The target was the bacterial bacillithiol system redox-active protein YtxJ.

Target sequence: MMDWVCYDRNVPATLTPLRSVAELDEALAQSAENPLLLFKHSVECGTSLMALDELKRHLEDASDAVLYRLITVQTEREVSDTTVTRLGVPHRSPQVILVRAGEAVWNASHLQITAEALRAAELSHI

Starting minibinder sequence: SPEAEIRAEARELRRDIESQEEVRRELFRAARAAADGDGEAKRRVAELRKQNREQGKLMYKKWQRIRKLAAEQGLSLSMLFRDN

Folding the sequences together gives this model.
Amino acid sequence: MMDWVCYDRNVPATLTPLRSVAELDEALAQSAENPLLLFKHSVECGTSLMALDELKRHLEDASDAVLYRLITVQTEREVSDTTVTRLGVPHRSPQVILVRAGEAVWNASHLQITAEALRAAELSHI
Amino acid sequence: SPEAEIRAEARELRRDIESQEEVRRELFRAARAAADGDGEAKRRVAELRKQNREQGKLMYKKWQRIRKLAAEQGLSLSMLFRDN
């Protein structure tokens, strides 16, 4: 199942998939102590591949204090939809959402997802 | 200028993204019709999946080129793709 997405073999261990709403809610709760970066993406989407590349570049230098979680929209649709209701951020794919204490403090989508933007957002909001 | 050429390629990539989004929306609709038993929709899904994959590969190659050229010119990807 995850084998259909090339990212699975090239995803850093620190980018952990969310497979249920319960796991999302746990991550949101943990964001009170450790900032959470959610990455929503779609398989076979060109901009999702671009965004994953940029996230991987960012993770080479990322702080150990940030939690990184992956939501694959096609296989985890309920989790993806729940981010909209929990965080109030309209859905996009690909999308990154930076969360602190259960609240979205920054997001970016499509071509705006760059290693530079991720670094700046974490410096500004963490 | 090299910067002008990079910016032109970035604009083209934005158009390619819009095109793939249109294909992905059509793919969603065809997949729903195929699930309802429409045989023509099933063939259309296969065609759209192929188109979507090929578009994605070409876009990714263009992105990699833009990233390389931008780095050579000291241009920030964030500034290149800012919304203005």
């Amino acid at each position: 199942m995850m084998d259909w997405v090339c990212y699975d073999r090239n995803v850093p261990a620190t980018l952990t998939p969310l497979r249920s709403v319960a796991e999302l809610d746990e991550a949101l709760a943990q964001s009170a102590e450790n900032p959470l970066l959610l990455f929503k993406h779609s398989v076979e989407c060109g901009t999702s591949l671009m965004a994953l590349d940029e996230l991987k570049r960012h993770l080479e230098d990322a702080s150990d204090a940030v939690l990184y979680r992956l939501i694959t929209v096609q296989t985890e649709r309920e989790v993806s939809d729940t981010t909209v209701t929990r965080l109030g951020v309209p859905h996009r794919s690909p999308q990154v959402i930076l969360v602190r204490a259960g609240e979205a403090v920054w997001n970016a989508s499509h071509l705006q997802i760059t290693a530079e933007a991720l670094r700046a957002a974490e410096l500004s909001h963490i | 200028s090299p910067e002008a050429e990079i910016r032109a390629e970035a604009r083209e990539l934005r158009r390619d993204i819009e095109s793939q989004e249109e294909v992905r929306r059509e793919l969603f609709r065809a997949a729903r019709a195929a699930a309802d038993g429409d045989g023509e929709a099933k063939r259309r899904v296969a065609e759209l999946r192929k188109q979507n994959r090929e578009q994605g590969k070409l876009m990714y190659k263009k992105w990699q080129r833009i990233r390389k050229l931008a780095a050579e010119q000291g241009l920030s990807l964030s500034m290149l793709f800012r919304d203005n």

All structures and binding effects described here were computed rather than measured.

## Step 1: R67→N and L77→N

Binder R67, in helix 2, formed a salt bridge with target D53 but lay near the like-charged target R57, while L77, in helix 3, only grazed the target. With both changed to asparagine, predicted affinity was neither raised nor lowered. N67 had no steady contact, and N77 hydrogen-bonded to target E54. Binder R49 gained a salt bridge and S78 lost a hydrogen bond, so gains and losses may have cancelled. The starting design remained the current lead.

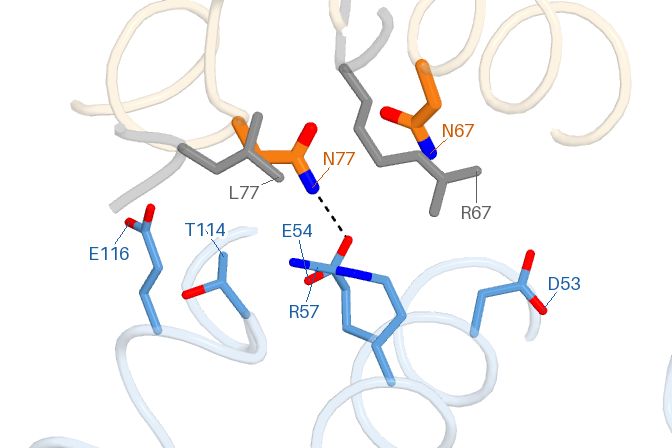
R67→N and L77→N, with old side chains in gray, new ones in orange, and target D53, E54, R57, T114 and E116 in blue. Only one of the repeated predictions is pictured each time, with dashes for its possible hydrogen bonds; the discussion ignores those that don't recur across predictions.

## Step 2: F28→A

Binder F28, in helix 1, had no consistent partner on the target. With F28→A, modelled binding held steady. Alanine had no partner either, suggesting that the ring contributed little in this design. The mutation was not kept.

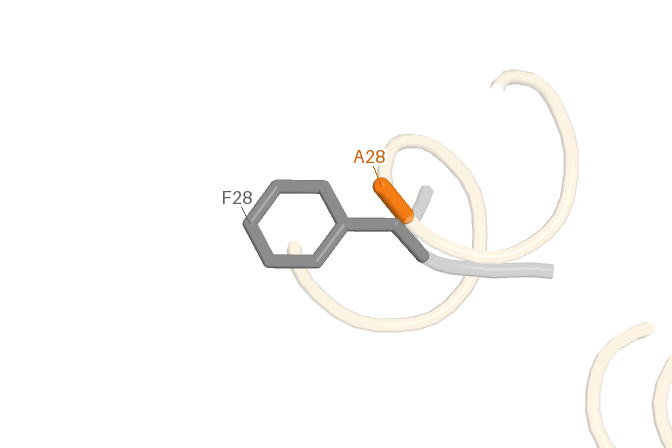
F28→A, with no target residue near enough to be drawn.

## Step 3: Q20→E

Binder Q20, in helix 1, hydrogen-bonded to the backbone of target G46. Q20→E was predicted to improve binding, and the variant became the current lead. The glutamate rested against target C45 and hydrogen-bonded to the backbones of G46 and T47 and to the T47 side chain. Elsewhere, binder E21 gained a hydrogen bond to target H110 and binder R49 a salt bridge to target E44, while binder N52 lost its bond to the E44 backbone. A carboxylate accepts hydrogen bonds at both oxygens, which probably suited this cluster of backbone NH groups and a hydroxyl better than a neutral amide did.

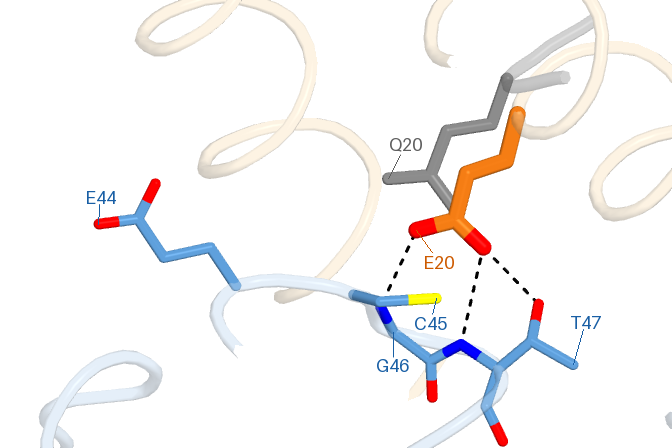
Q20→E beside target E44, C45, G46 and T47.

## Step 4: E21→K

Binder E21, in helix 1, now hydrogen-bonded to target H110. On acquiring E21→K, the binder was expected to form a complex as stable as before. Lysine lay against H110 instead, and binder R53 and R67 gained contacts with target W4 and R57, respectively. The position appeared to tolerate either charge, and E21 stayed.

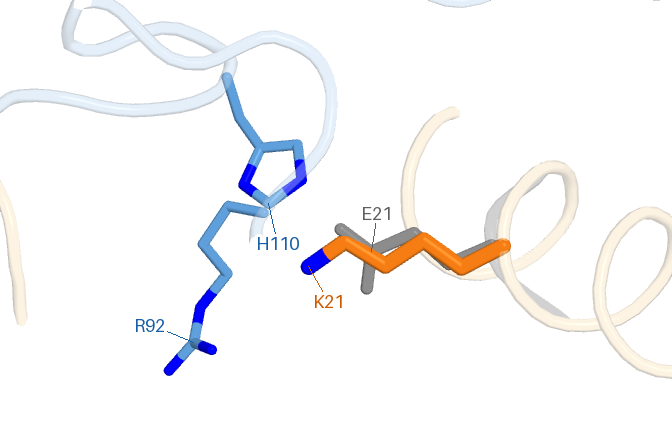
E21→K near target R92 and H110.

## Step 5: R24→G

Binder R24, in helix 1, touched target C45 and hydrogen-bonded to the backbone of target E44. With R24→G, the modelled association seemed to hold. Glycine kept neither interaction, which suggested that both were dispensable. The current lead was unchanged.

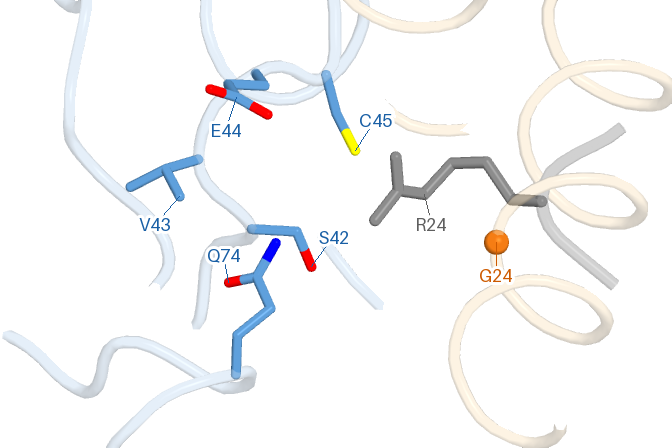
R24→G with target S42, V43, E44, C45 and Q74.

## Step 6: G56→S and R82→A

Binder G56, in helix 2, made marginal contact with target G46, as did the binder loop residue R82 with target Q112. The variant carrying G56→S and R82→A showed no appreciable change in computed affinity. Serine added a hydrogen bond to the G46 backbone, and alanine remained at the fringe of Q112. The new bond may only have repaid the cost of displacing water. Neither mutation was retained.

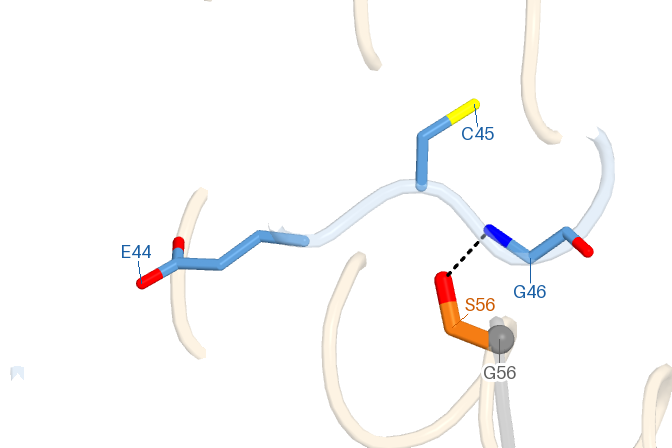
G56→S beside target E44, C45 and G46.

## Step 7: Y60→H

Binder Y60, in helix 2, lay across target L49, M50 and D53 and hydrogen-bonded to D53. Relative to the current lead, Y60→H left predicted affinity about level. Histidine still touched L49 and D53 but lost M50 and the hydrogen bond. Binder W63 and R67 gained interactions while M59, S78 and F81 lost some, a redistribution that may have offset the smaller ring. Y60 stayed.

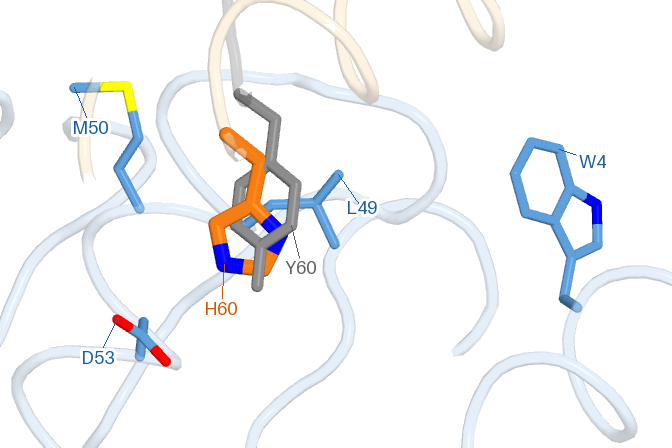
Y60→H among target W4, L49, M50 and D53.

## Step 8: N52→G

Binder N52, in helix 2, by now only brushed target E44. With N52→G, predicted binding held steady. Glycine was similarly peripheral, so the amide probably added little. The mutation was not carried forward.

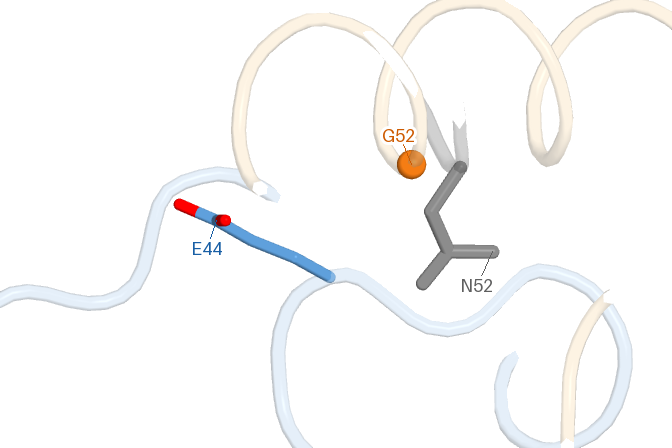
N52→G near target E44.

## Step 9: N52→E and W63→L

Both mutations fell in binder helix 2, where N52 skirted target E44 and W63 rested on target M50 and E54. Together, N52→E and W63→L were predicted to impair binding, and both were discarded. E52 pressed against target E44, and L63 touched target M50 and L111 but not E54. Although binder M59 and R67 gained contacts, the R49 salt bridge, the R24 hydrogen bond and the contact of E20 with target C45 disappeared. Repulsion between E52 and target E44, loss of the large aromatic ring, or both could have been responsible.

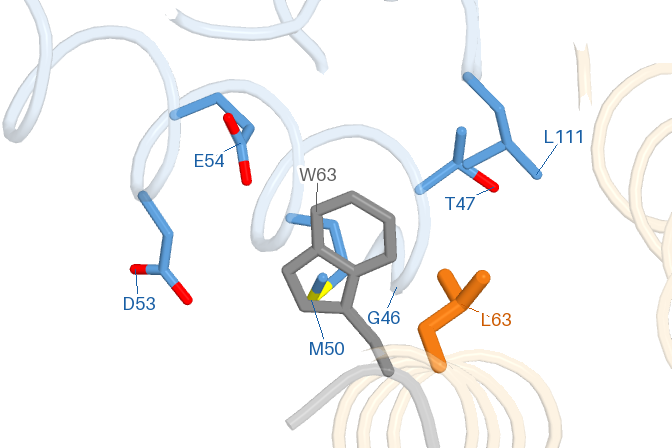
W63→L with target G46, T47, M50, D53, E54 and L111.

## Step 10: E20→Q and R82→A

Binder E20 engaged target C45, G46 and T47, whereas R82 scarcely reached target Q112. With E20→Q and R82→A, the complex was expected to be less stable, and the current lead stood. Q20 lost the hydrogen bonds, binder R49 lost its salt bridge, and A82 remained peripheral. Position 20 was the likelier cause, given steps 3 and 6, although this pair did not isolate it.

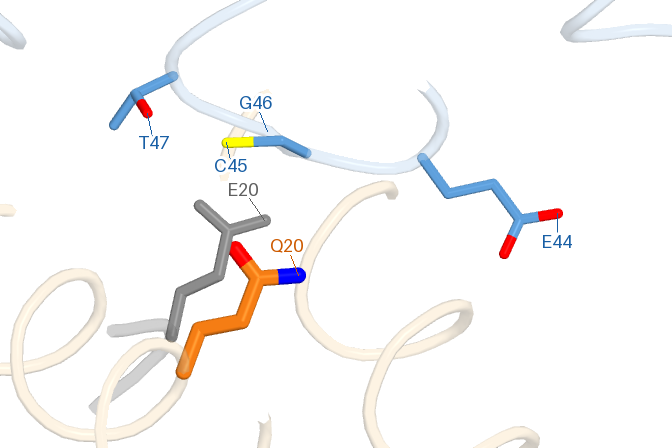
E20→Q beside target E44, C45, G46 and T47.

## Step 11: I17→V

Binder I17, in helix 1, sat against target T47 and L111. With I17→V, the modelled association seemed to improve greatly, and the variant became the current lead. Valine kept both contacts and added target H110. Being β-branched like isoleucine but one carbon smaller, it may have let the helix settle more snugly, although the contacts alone did not explain so large a gain.

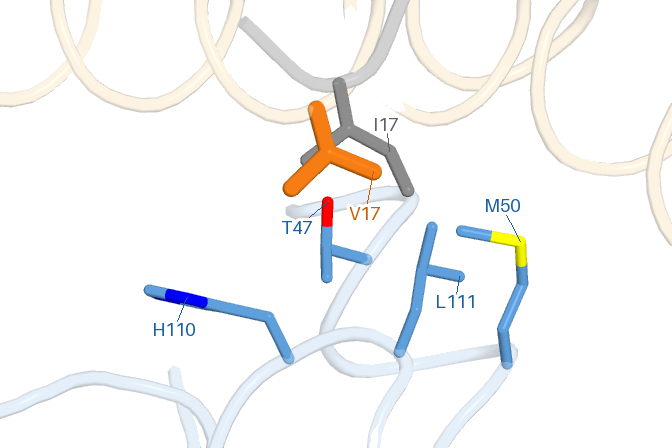
I17→V among target T47, M50, H110 and L111.

## Step 12: R14→V

Binder R14, in helix 1, made only glancing contact with target L111. The R14→V variant gave essentially no change in predicted affinity. Valine also merely grazed L111, probably too distant to bury useful hydrophobic surface, and it was not kept.

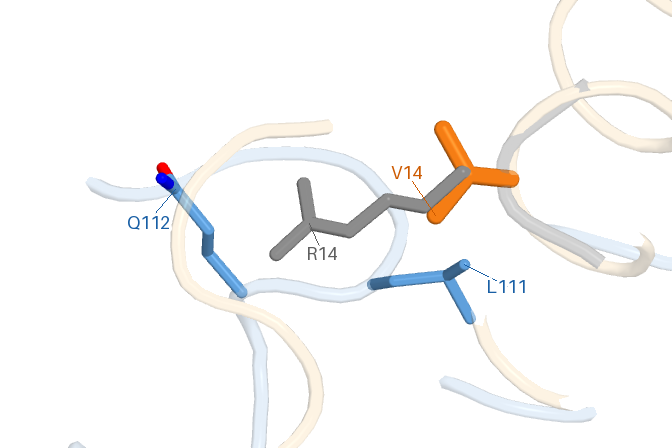
R14→V near target L111 and Q112.

## Step 13: R49→Y

Binder R49, in helix 2, formed a salt bridge with target E44. R49→Y neither raised nor lowered computed affinity relative to the current lead. Tyrosine lay against target M2 and E44, so packing may have substituted for the ion pair. R49 stayed.

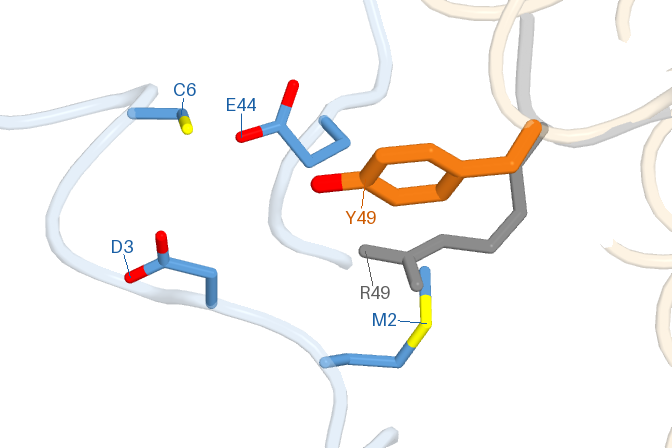
R49→Y with target M2, D3, C6 and E44.

## Step 14: K57→A and S78→M

Binder K57, in helix 2, touched target W4, and binder S78, in helix 3, hydrogen-bonded to target T114. With K57→A and S78→M, predicted binding held steady. Binder A57 and Y60 now met target M2, while M78 reached target E116 and A117. The exchanged contacts were apparently of similar overall worth, and neither mutation was adopted.

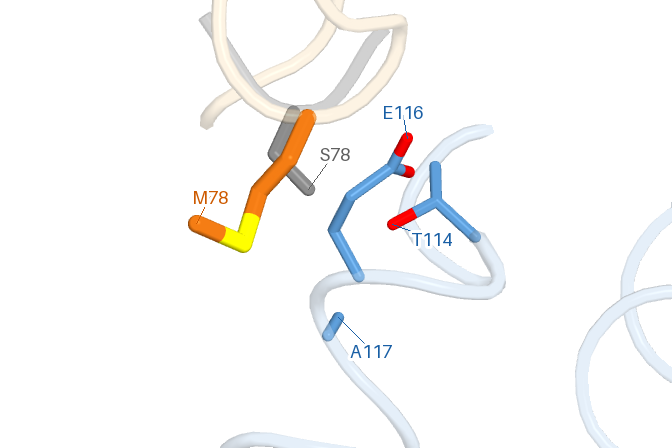
S78→M beside target T114, E116 and A117.

## Step 15: E20→Q

In the current lead, binder E20 still touched target C45 and hydrogen-bonded to G46 and T47. E20→Q alone was predicted to impair binding, so glutamate was retained. Glutamine kept only a faint contact with T47, and contacts that had formed between binder L13 and target M50, and binder F28 and target R77, were lost. This isolated the effect of position 20 and suggested that its carboxylate helped to seat the whole of helix 1.

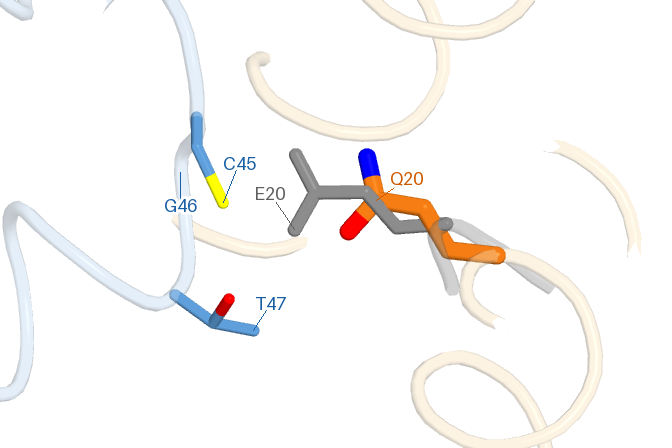
E20→Q with target C45, G46 and T47.

## Step 16: R24→A

Binder R24 leaned on target C45. With R24→A, the complex was expected to be as stable as before. Alanine made no lasting contact, while binder R53 gained one with target E44. As in step 5, the arginine appeared unnecessary, but the current lead was unchanged.

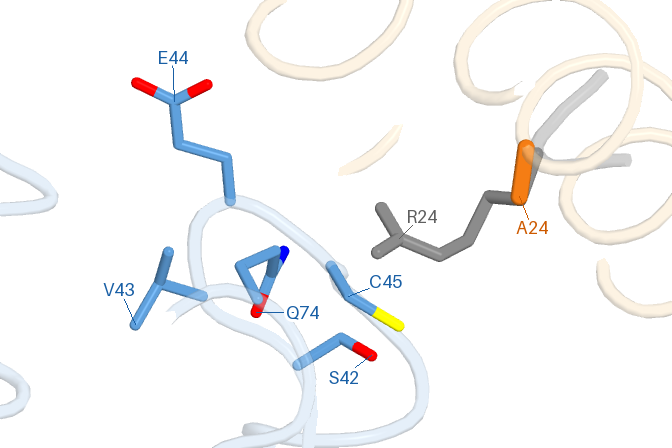
R24→A near target S42, V43, E44, C45 and Q74.

## Step 17: R14→K and W63→Y

Binder R14 lay at the edge of target L111, and binder W63 covered target M50 and E54. With R14→K and W63→Y, the modelled association seemed to improve, and both entered the current lead. K14 remained peripheral, whereas Y63 touched target M50, D53 and E54 and hydrogen-bonded to E54. Tyrosine plausibly suited this mixed surface by offering a ring to the methionine and a hydroxyl to the carboxylate, but neither mutation was tested alone.

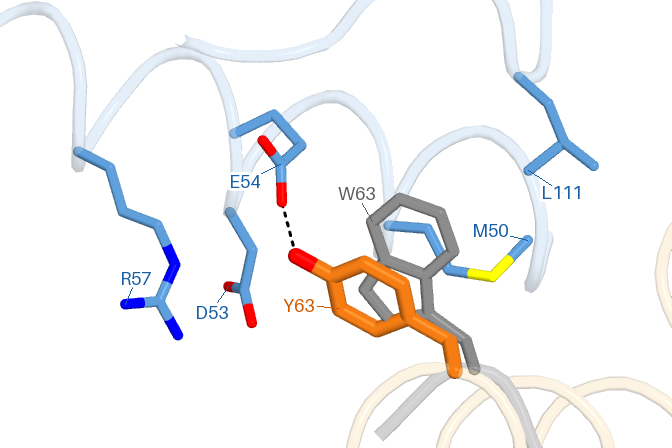
W63→Y among target M50, D53, E54, R57 and L111.

## What the predictions favored

The best design carried R14→K, I17→V, Q20→E and W63→Y, and its predicted binding was far better than that of the starting design.

Final sequence: SPEAEIRAEARELKRDVESEEEVRRELFRAARAAADGDGEAKRRVAELRKQNREQGKLMYKKYQRIRKLAAEQGLSLSMLFRDN

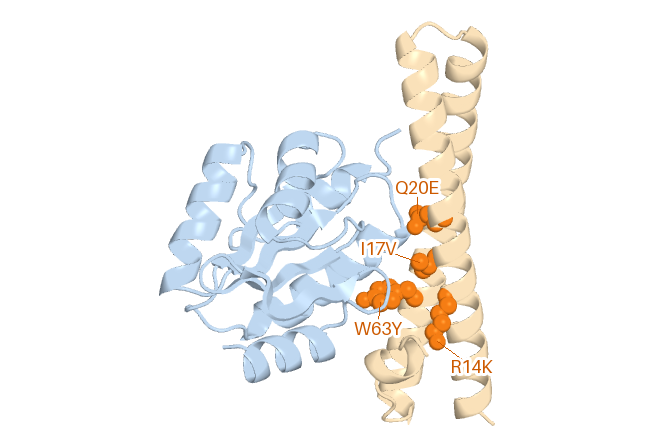
The final complex, with the target in pale blue, the binder in pale orange and the mutated side chains as orange spheres.

The predictions most clearly favored two features of binder helix 1: glutamate at position 20, hydrogen-bonding to target G46 and T47, and a compact valine at position 17, against target T47, H110 and L111. In helix 2 they favored aromatic residues with polar groups over the target surface formed by L49, M50, D53 and E54. Tyrosine and histidine served similarly at position 60, and tyrosine did best at 63, though only as tested alongside K14. Binder L13 and F81 also contacted target L111, but neither was varied.

Binder positions 21, 24 and 49 tolerated substitution despite their polar contacts, and an added hydrogen bond did not reliably raise predicted affinity. The predictions argued against a neutral amide at position 20, and against combining an acidic residue at 52, beside target E44, with leucine in place of the ring at 63.